The target is a proton-translocating NAD(P)(+) transhydrogenase from Thermodesulfobacteriota.

Target sequence: MLSIPQPLTSQGRPYPACRFYSPMKLKMWCAAISTTNQAIQVSQIQEKSEKGATTADDNAPDCTADAVSALASAKKVVIIPGYGMALAQAQFKVVELASLLEKRGADVKYAIHPVAGRMPGHMNVMLAEAEVDYDNLLEMDEVNPLFAETDVVMVFGACDVVNPAAIQSEGTPISGMPILMAHEAKKIIACNFDKKPGYSGVPNPLYDNSKTIMMLGDAKKSANDLISSLQSID

Starting minibinder: MKELFKYQISELFKVAEKLPNSPVGFNYFKMYLENSIEILEQAEDEMDEEEYEKMLSKLEEALEKAEDGPKYSIAEIMKKFMN

This is the structural model for those sequences.
């Protein structure tokens, strides 16, 4: 029933593996997605933001230097977008960071979990709004075998879809949820607002993994900080 | 909005394939159904009234069945959605 023409890259070519729409329809959708993200943000931000904007620890160690060091030498990078990226409207800065890493020689891919976000296709449409090359968007089954060789995985506001408890424990609320195997990467940079559980309510042990560098706070600010720091070492 | 809704319905089937038939899986499924209704409502002006009411009825029926979780699997609910 649905006819879905291919969207165009920034070079005007169709995305090879994309089921997205023509360039005109993609532009219409990006405008509509911006409006829809705002509506969904308001209804779902009320629940999260009522806990206060100061959950980040002002005295926490500055993890930016460790994150920048890992990124500066990384050859294979995977970015996992999530609801927190949508909430912060960080997709443009995340793509700007990805472009900077590519200019430094990294191979950057995006790992899209079908359940990520709060609506069907949420992350795909947000990244299409940011004009990501869809050859770089990998589905869960494509990317999961690649994490063991990934130098750095960057998580932008995803929780349940990267929560190892889903496969490590039985009988919990999250047990049986398919996940992205981010914990298998050599280094993990988690750009989440806080360490609180995701939609499932289950704590995420990824945040306590020795390979994880936590950049708590607004995902857009965290992406900006990484961009600025990476540019300063050039 | 109508085209965004159609795209998101196709993506809802992918979500349904990946969600476990468990309390967390049904909670996610219900959330996606509720948000799909919200997207549909934003597309109302772009749809024939009969088409709109038919799609809204299907989403509301799916949501009702999801509330009665143990009786239907997520996959069964989505198969009926196609009819």
């Amino acid at each position: 029933m649905l006819s879905i023409p291919q969207p165009l890259t920034s070079q005007g070519r169709p995305y090879p593996a994309c089921r997205f729409y023509s360039p005109m329809k993609l532009k219409m959708w990006c405008a509509a997605i911006s409006t829809t993200n705002q509506a969904i943000q308001v209804s779902q931000i009320q629940e999260k933001s009522e806990k206060g904007a100061t959950t980040a620890d002002d005295n926490a160690p500055d993890c930016t230097a460790d994150a920048v060091s890992a990124l500066a030498s990384a050859k294979k990078v995977v970015i996992i977008p999530g609801y927190g990226m949508a909430l912060a409207q960080a997709q443009f800065k995340v793509v700007e960071l990805a472009s900077l890493l590519e200019k430094r020689g990294a191979d950057v891919k995006y790992a899209i979990h079908p359940v990520a976000g709060r609506m069907p296709g949420h992350m795909n449409v947000m990244l299409a709004e940011a004009e990501v090359d869809y050859d770089n968007l990998l589905e869960m089954d494509e990317v999961n075998p690649l994490f063991a060789e990934t130098d750095v995985v960057m998580v932008f506001g995803a929780c349940d879809v990267v929560n190892p408890a889903a496969i490590q424990s039985e009988g919990t609320p999250i047990s049986g949820m398919p996940i992205l195997m981010a914990h298998e990467a050599k280094k993990i940079i988690a750009c989440n607002f806080d360490k609180k559980p995701g939609y499932s309510g289950v704590p995420n042990p990824l945040y306590d993994n020795s390979k994880t560098i936590m950049m708590l706070g607004d995902a857009k600010k965290s992406a900006n900080d990484l961009i600025s720091s990476l540019q300063s070492i050039d | 909005m109508k085209e965004l809704f159609k795209y998101q319905i196709s993506e809802l089937f992918k979500v349904a394939e990946k969600l476990p038939n468990s309390p967390v899986g049904f909670n996610y499924f219900k959330m996606y159904l509720e948000n799909s209704i919200e997207i549909l409502e934003q597309a109302e002006d772009e749809m024939d009234e009969e088409e709109y009411e038919k799609m809204l009825s299907k989403l509301e029926e799916a949501l009702e069945k999801a509330e009665d979780g143990p009786k239907y699997s997520i996959a069964e609910i989505m198969k009926k959605f196609m009819n």

Every structure and binding outcome here is a model's prediction, and none has been measured.

How does a design with alanine in place of Tyr7 and threonine in place of Leu12 compare with the starting binder, our first incumbent? It probably underperforms. Tyr7 lies against target Phe20, Tyr21 and Val125, whereas alanine finds no steady partner, and the binder shifts. Thr12 still meets target Pro120, so the missing ring is the likelier cause.

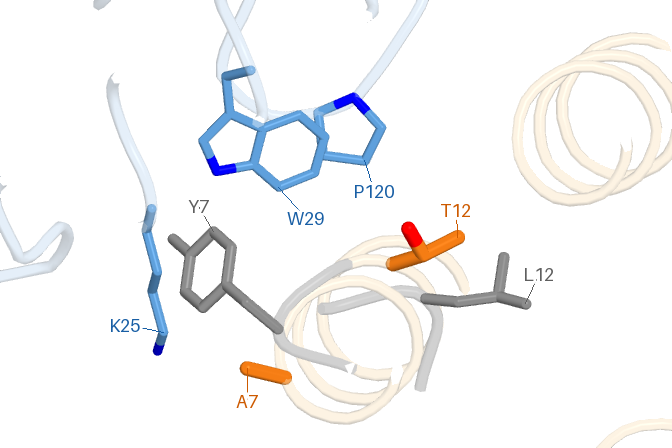
Alanine in place of Tyr7 and threonine in place of Leu12 near target Lys25, Trp29 and Pro120, with old side chains gray, new ones orange and target residues blue. Only one of the repeated predictions is pictured each time, with dashes for its possible hydrogen bonds; a bond that most other predictions lack is treated as absent in the text.

Do lysine in place of Leu12, arginine in place of Tyr32, serine in place of Glu38 and leucine in place of Ile39 impair binding? Yes, predicted binding suffers badly, and no reliable pose emerges. Tyr32, on the second helix, normally covers target Val115, Arg118, Met119 and Pro120. New positive charges may suit this largely nonpolar patch poorly.

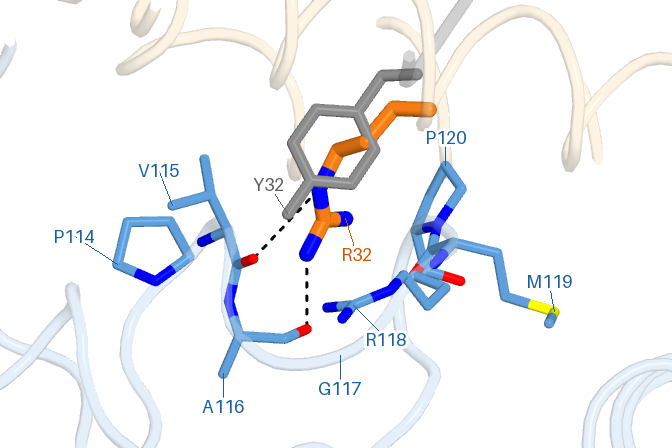
Arginine in place of Tyr32, by the target loop from Pro114 to Pro120.

What happens to affinity with valine in place of both Leu12 and Leu19, phenylalanine in place of Tyr32 and aspartate in place of Glu38? Predicted affinity falls sharply, leaving the pose uncertain. The leucines touch target Pro120, Val115 and Met177, which shorter valines may struggle to reach. Phenylalanine also lacks the hydroxyl for bonding to target backbone, but the swaps cannot be judged separately.

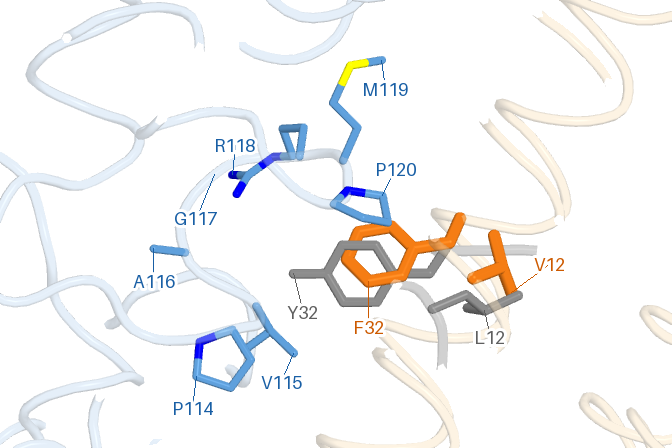
Phenylalanine in place of Tyr32 and valine in place of Leu12, by target Pro114 through Pro120.

How does a design with glutamine in place of Asn27 and leucine in place of Tyr28 measure up? It is predicted to fall far short, with no trustworthy placement. Both original residues rest on target Tyr199, and Tyr28 also meets target Val115 and Met177 and hydrogen-bonds to Asp160. Leucine may be a poor substitute for that broad ring.

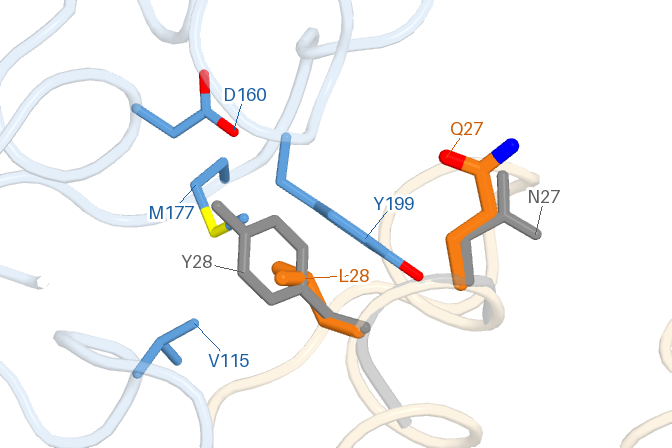
Leucine in place of Tyr28 and glutamine in place of Asn27, laid onto the earlier pose by target Asp160 and Tyr199.

Suppose we introduce tyrosine in place of Pro20, valine in place of Asn27, asparagine in place of Tyr28 and leucine in place of Gln42: what happens to binding? It would probably weaken greatly, and the model cannot settle on a pose. Pro20 normally sits against target Gly176 and Met177. Its replacement could matter, though losing the ring at 28 is a suspect shared with the previous design.

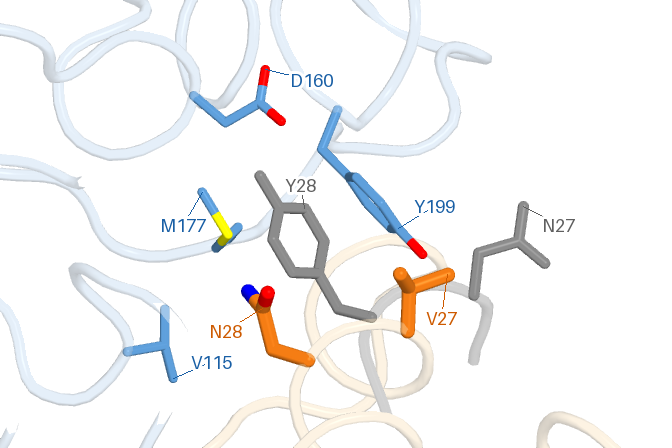
Asparagine in place of Tyr28 and valine in place of Asn27, near target Val115, Asp160, Met177 and Tyr199.

Which way would binding move with threonine in place of both Val15 and Ser22? Upward, most likely. The original residues only graze the target. Thr15, on the first helix, now packs against target Pro114 and Val115 and hydrogen-bonds to the Pro114 backbone, while Thr22, in the following loop, bonds to the backbone of target Pro173. Small hydroxyl side chains seem well suited to this exposed backbone. Both swaps enter the new incumbent.

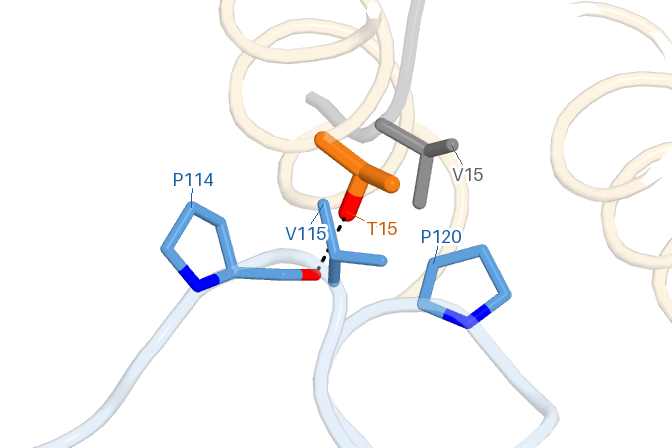
Threonine in place of Val15, beside target Pro114, Val115 and Pro120.

How do serine in place of Gln8, isoleucine in place of Val24 and aspartate in place of Asn35 affect the incumbent? The design probably performs far worse, and its pose is unresolved. Gln8 and Asn35 hydrogen-bond to the backbone of target Pro120 and Arg118. Serine may be too short, aspartate cannot donate a hydrogen bond, and isoleucine may crowd target Pro173.

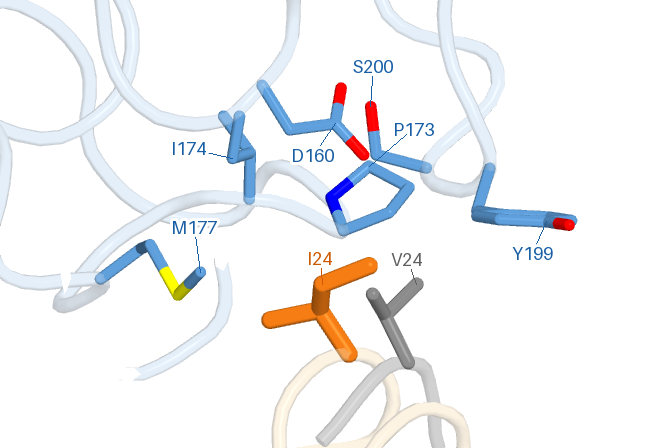
Isoleucine in place of Val24, near target Pro173, Ile174 and Ser200.

Is binding impaired by alanine in place of Leu4, lysine in place of Glu11 and methionine in place of Tyr32? Yes, severely, the model predicts. Lys11 forms a salt bridge with target Asp141, but the binder shifts, Ala4 loses target Trp29, and Met32 has no lasting contact. One new charge pair apparently cannot repay so much lost packing, whichever swap triggers the shift.

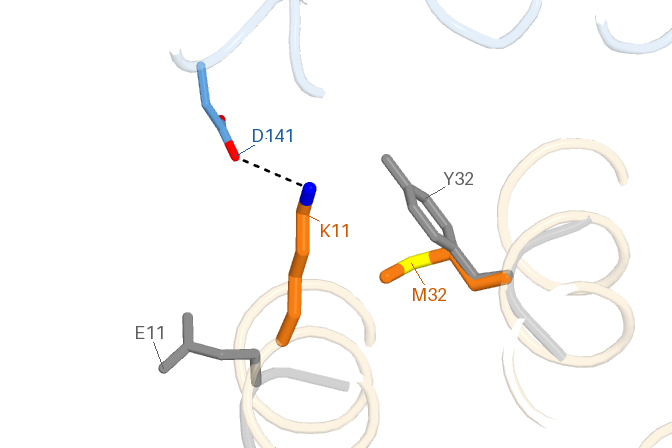
Methionine in place of Tyr32 and lysine in place of Glu11, with target Asp141 and the old binder laid onto the new pose.

What do phenylalanine in place of Lys14, glutamate in place of Val24 and alanine in place of Glu38 do to affinity? They are expected to reduce it greatly, and no dependable pose remains. Phenylalanine cannot keep the salt bridge from Lys14 to target Glu139, and Glu24 brings bulk and charge where valine meets target Pro173 and Ser200. Glu38 has little contact to lose.

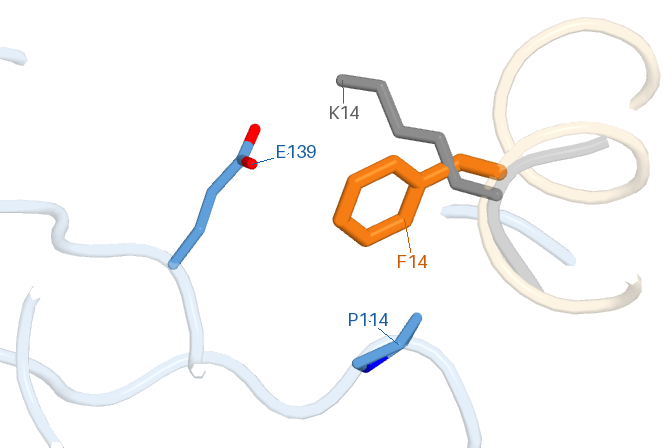
Phenylalanine in place of Lys14, laid onto the earlier pose near target Pro114 and Glu139.

Where does a design stand with histidine in place of Gln8, phenylalanine in place of Tyr28, methionine in place of Tyr32 and glutamate in place of Tyr72? Its predicted affinity is far below the incumbent's, with no credible pose. The first three swaps disturb hydrogen bonds to target Pro120, Asp160, Val115 and Gly117 at once, while Tyr72 has no regular target partner. No single swap can be blamed.

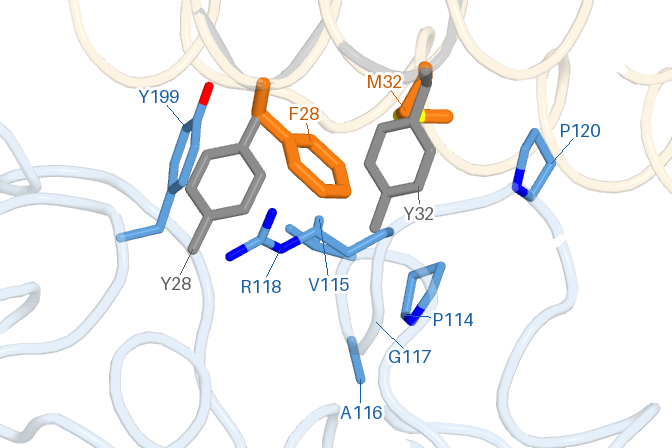
Methionine in place of Tyr32 and phenylalanine in place of Tyr28, laid onto the earlier pose near target Val115, Arg118 and Tyr199.

Suppose the binder takes phenylalanine in place of Lys6, isoleucine in place of Lys18 and alanine in place of Glu38: how would binding respond? It would likely improve. In a shifted pose, Ile18 gives up lysine's salt bridge to target Asp141 and nestles among target Pro114, Val115 and Pro178. That nonpolar fit is a plausible cause, since neither Phe6 nor Ala38 holds the target. All three swaps carry forward.

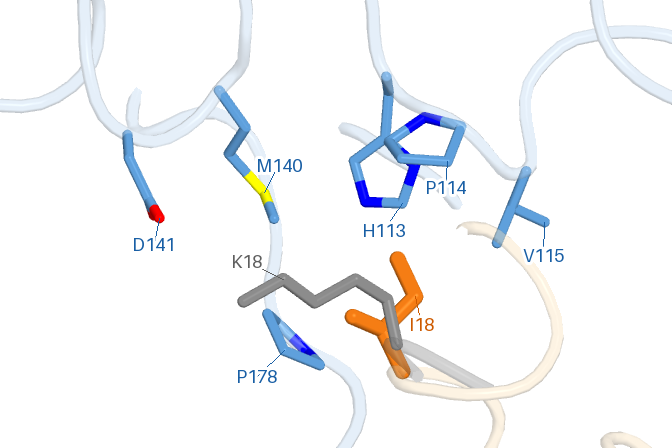
Isoleucine in place of Lys18, among target Pro114, Val115, Asp141 and Pro178.

Where would binding go with phenylalanine in place of both Tyr7 and Tyr28, asparagine in place of Thr22 and glutamate in place of Met31? Probably nowhere much, so the incumbent stays. Phe7 and Phe28 lose hydrogen bonds to target Asn124 and Asp160 but keep packing, suggesting that the rings matter more than their hydroxyls. Asn22 preserves the bond to target Pro173, and Glu31 adds one to target Tyr199.

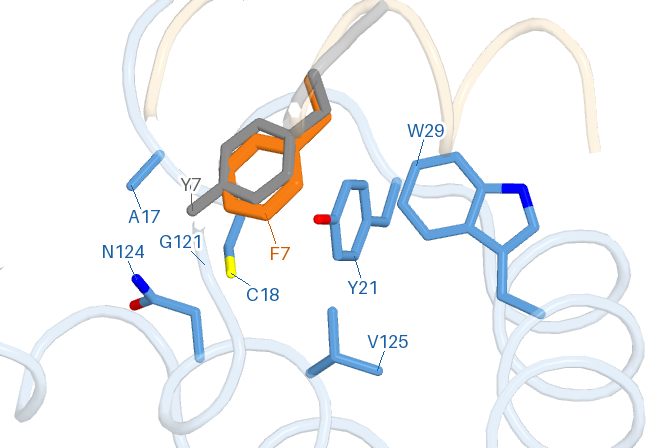
Phenylalanine in place of Tyr7, near target Gly121, Asn124 and Val125.

How does the binder fare with glutamine in place of Glu3, tryptophan in place of Phe6 and leucine in place of Met31? It probably matches the incumbent, which is retained. Gln3 loosens its contact with target Trp29, Trp6 picks up target Leu8, and Leu31 covers target Arg118 and Tyr199 as methionine does. These positions appear tolerant.

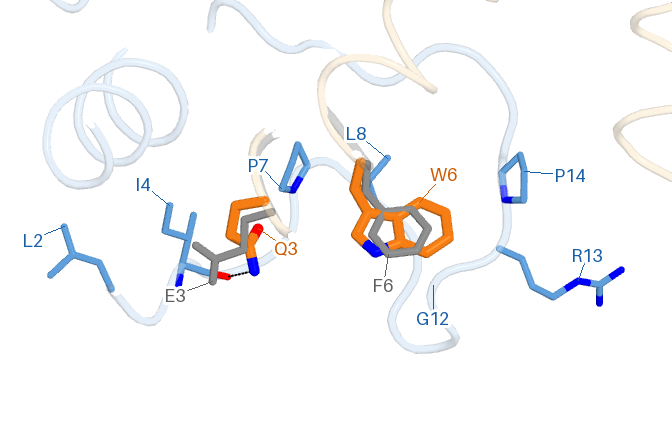
Glutamine in place of Glu3 and tryptophan in place of Phe6, near target Pro7 and Leu8, with the old binder laid onto the new pose.

Do isoleucine in place of Leu4, lysine in place of Phe6 and methionine in place of Tyr32 impair binding? No, predicted binding is left about intact, and the incumbent stands. Ile4 keeps target Trp29. Met32 loses the bond to target Val115 yet covers the same four residues as tyrosine. Methionine can evidently serve here, so its earlier failures may reflect the accompanying swaps or the older incumbent.

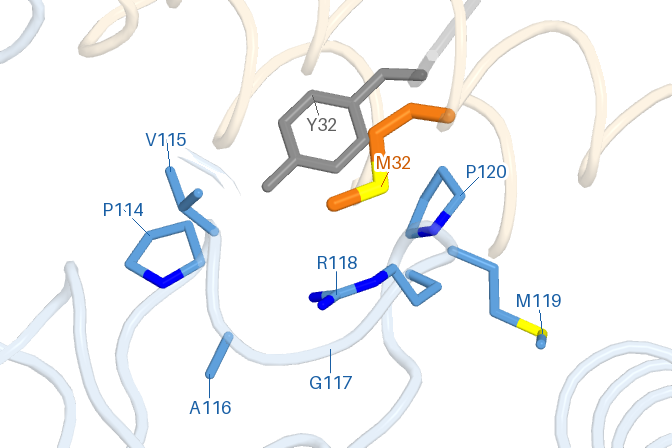
Methionine in place of Tyr32, along target Pro114 through Pro120.

What does tyrosine in place of both Leu4 and Gln8 do to affinity? It lowers predicted affinity steeply. Tyr4 hydrogen-bonds to target Trp29 but loses leucine's contacts with target Tyr15, Ile33 and Val125, while Tyr8 drops the backbone bond to target Pro120. The two large rings may push the first helix out of position.

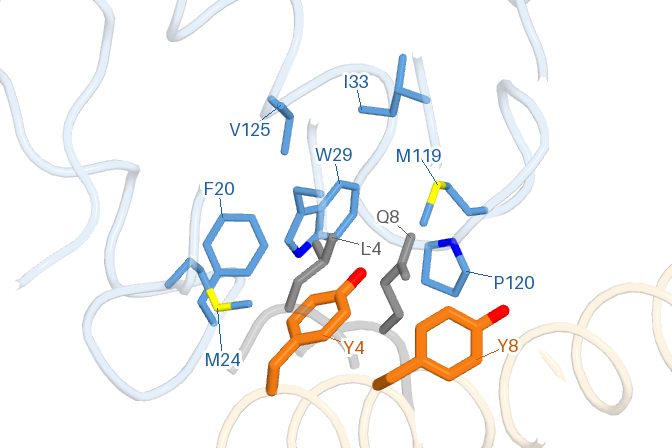
Tyrosine in place of Leu4 and Gln8, near target Met24, Trp29 and Pro120.

How does a design with isoleucine in place of Leu4, tyrosine in place of Asn27, methionine in place of Phe81 and valine in place of Asn83 compare? It is predicted to trail far behind. Ile4 retains only target Trp29. Tyr27 touches target Tyr199 without the former backbone bond, and binder Tyr28 and Met31 both lose that partner. Since Ile4 is tolerated in another design and positions 81 and 83 make no steady target contact, Tyr27 is the leading suspect.

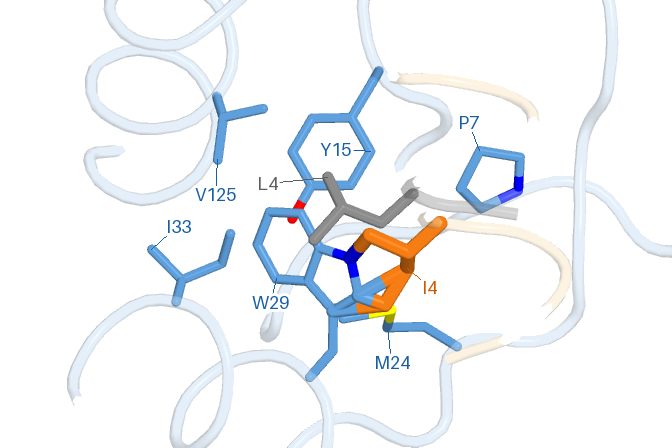
Isoleucine in place of Leu4, near target Tyr15, Trp29, Ile33 and Val125.

Suppose we try glutamate in place of Pro23, glycine in place of Val24, valine in place of Ser36 and methionine in place of Phe81: what becomes of binding? It would likely improve. Gly24 forms a backbone-to-backbone hydrogen bond with target Pro173, perhaps because having no side chain permits a closer approach. Val36 adds nonpolar contact with target Pro120, while Glu23 only brushes target Pro173 and Met81 stays clear. The binder shifts and Asn27 lets go of target Tyr199. All four swaps are kept and share the credit.

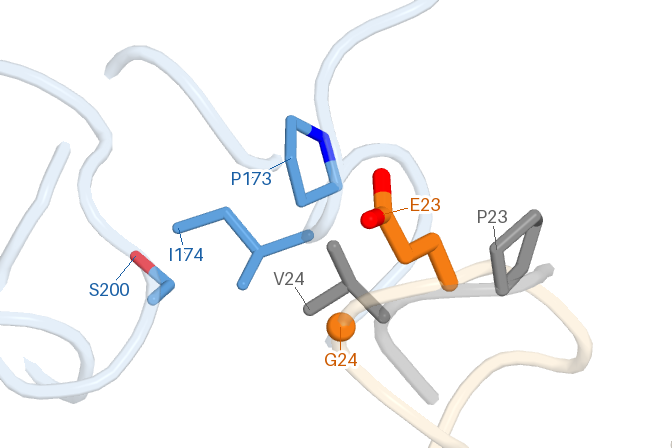
Glycine in place of Val24 and glutamate in place of Pro23, beside target Pro173, Ile174 and Ser200.

This design is the best overall, predicted to bind far better than the start, with a confidently modelled interface.

Final sequence: MKELFFYQISELFKTAEILPNTEGGFNYFKMYLENVIAILEQAEDEMDEEEYEKMLSKLEEALEKAEDGPKYSIAEIMKKMMN

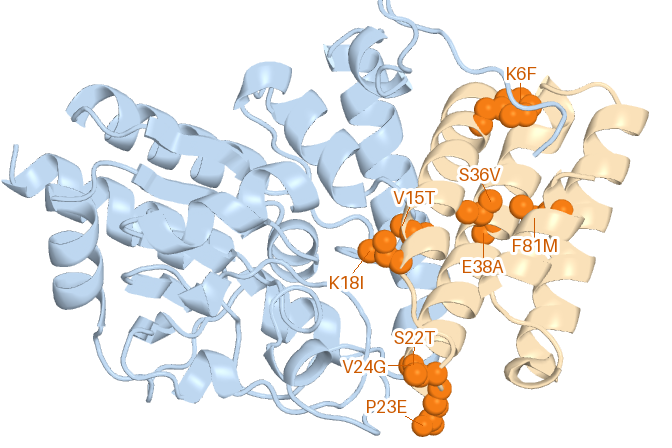
The final complex, with the target pale blue, the binder pale orange and side chains that differ from the start as orange spheres.

What, then, does this target want? The predictions favor nonpolar cover for its loop from Pro114 to Pro120, supplied by binder Leu12, Ile18, Leu19, Val36 and Ile39, with tyrosine, or sometimes methionine, at 32. They favor aromatic rings at binder positions 7 and 28, against target Val125 and Tyr199 respectively, and leucine at 4 against target Trp29. Exposed target backbone appears best met by small or polar binder residues: threonine at 15, threonine or asparagine at 22, glycine at 24 and asparagine at 35.

Although the evidence comes from combined swaps, the predictions discourage losing either ring, enlarging position 24, putting tyrosine at 4 or 27, replacing Gln8, or adding positive charge at 11, 12 or 32. They favor close packing and backbone hydrogen bonds over keeping every salt bridge.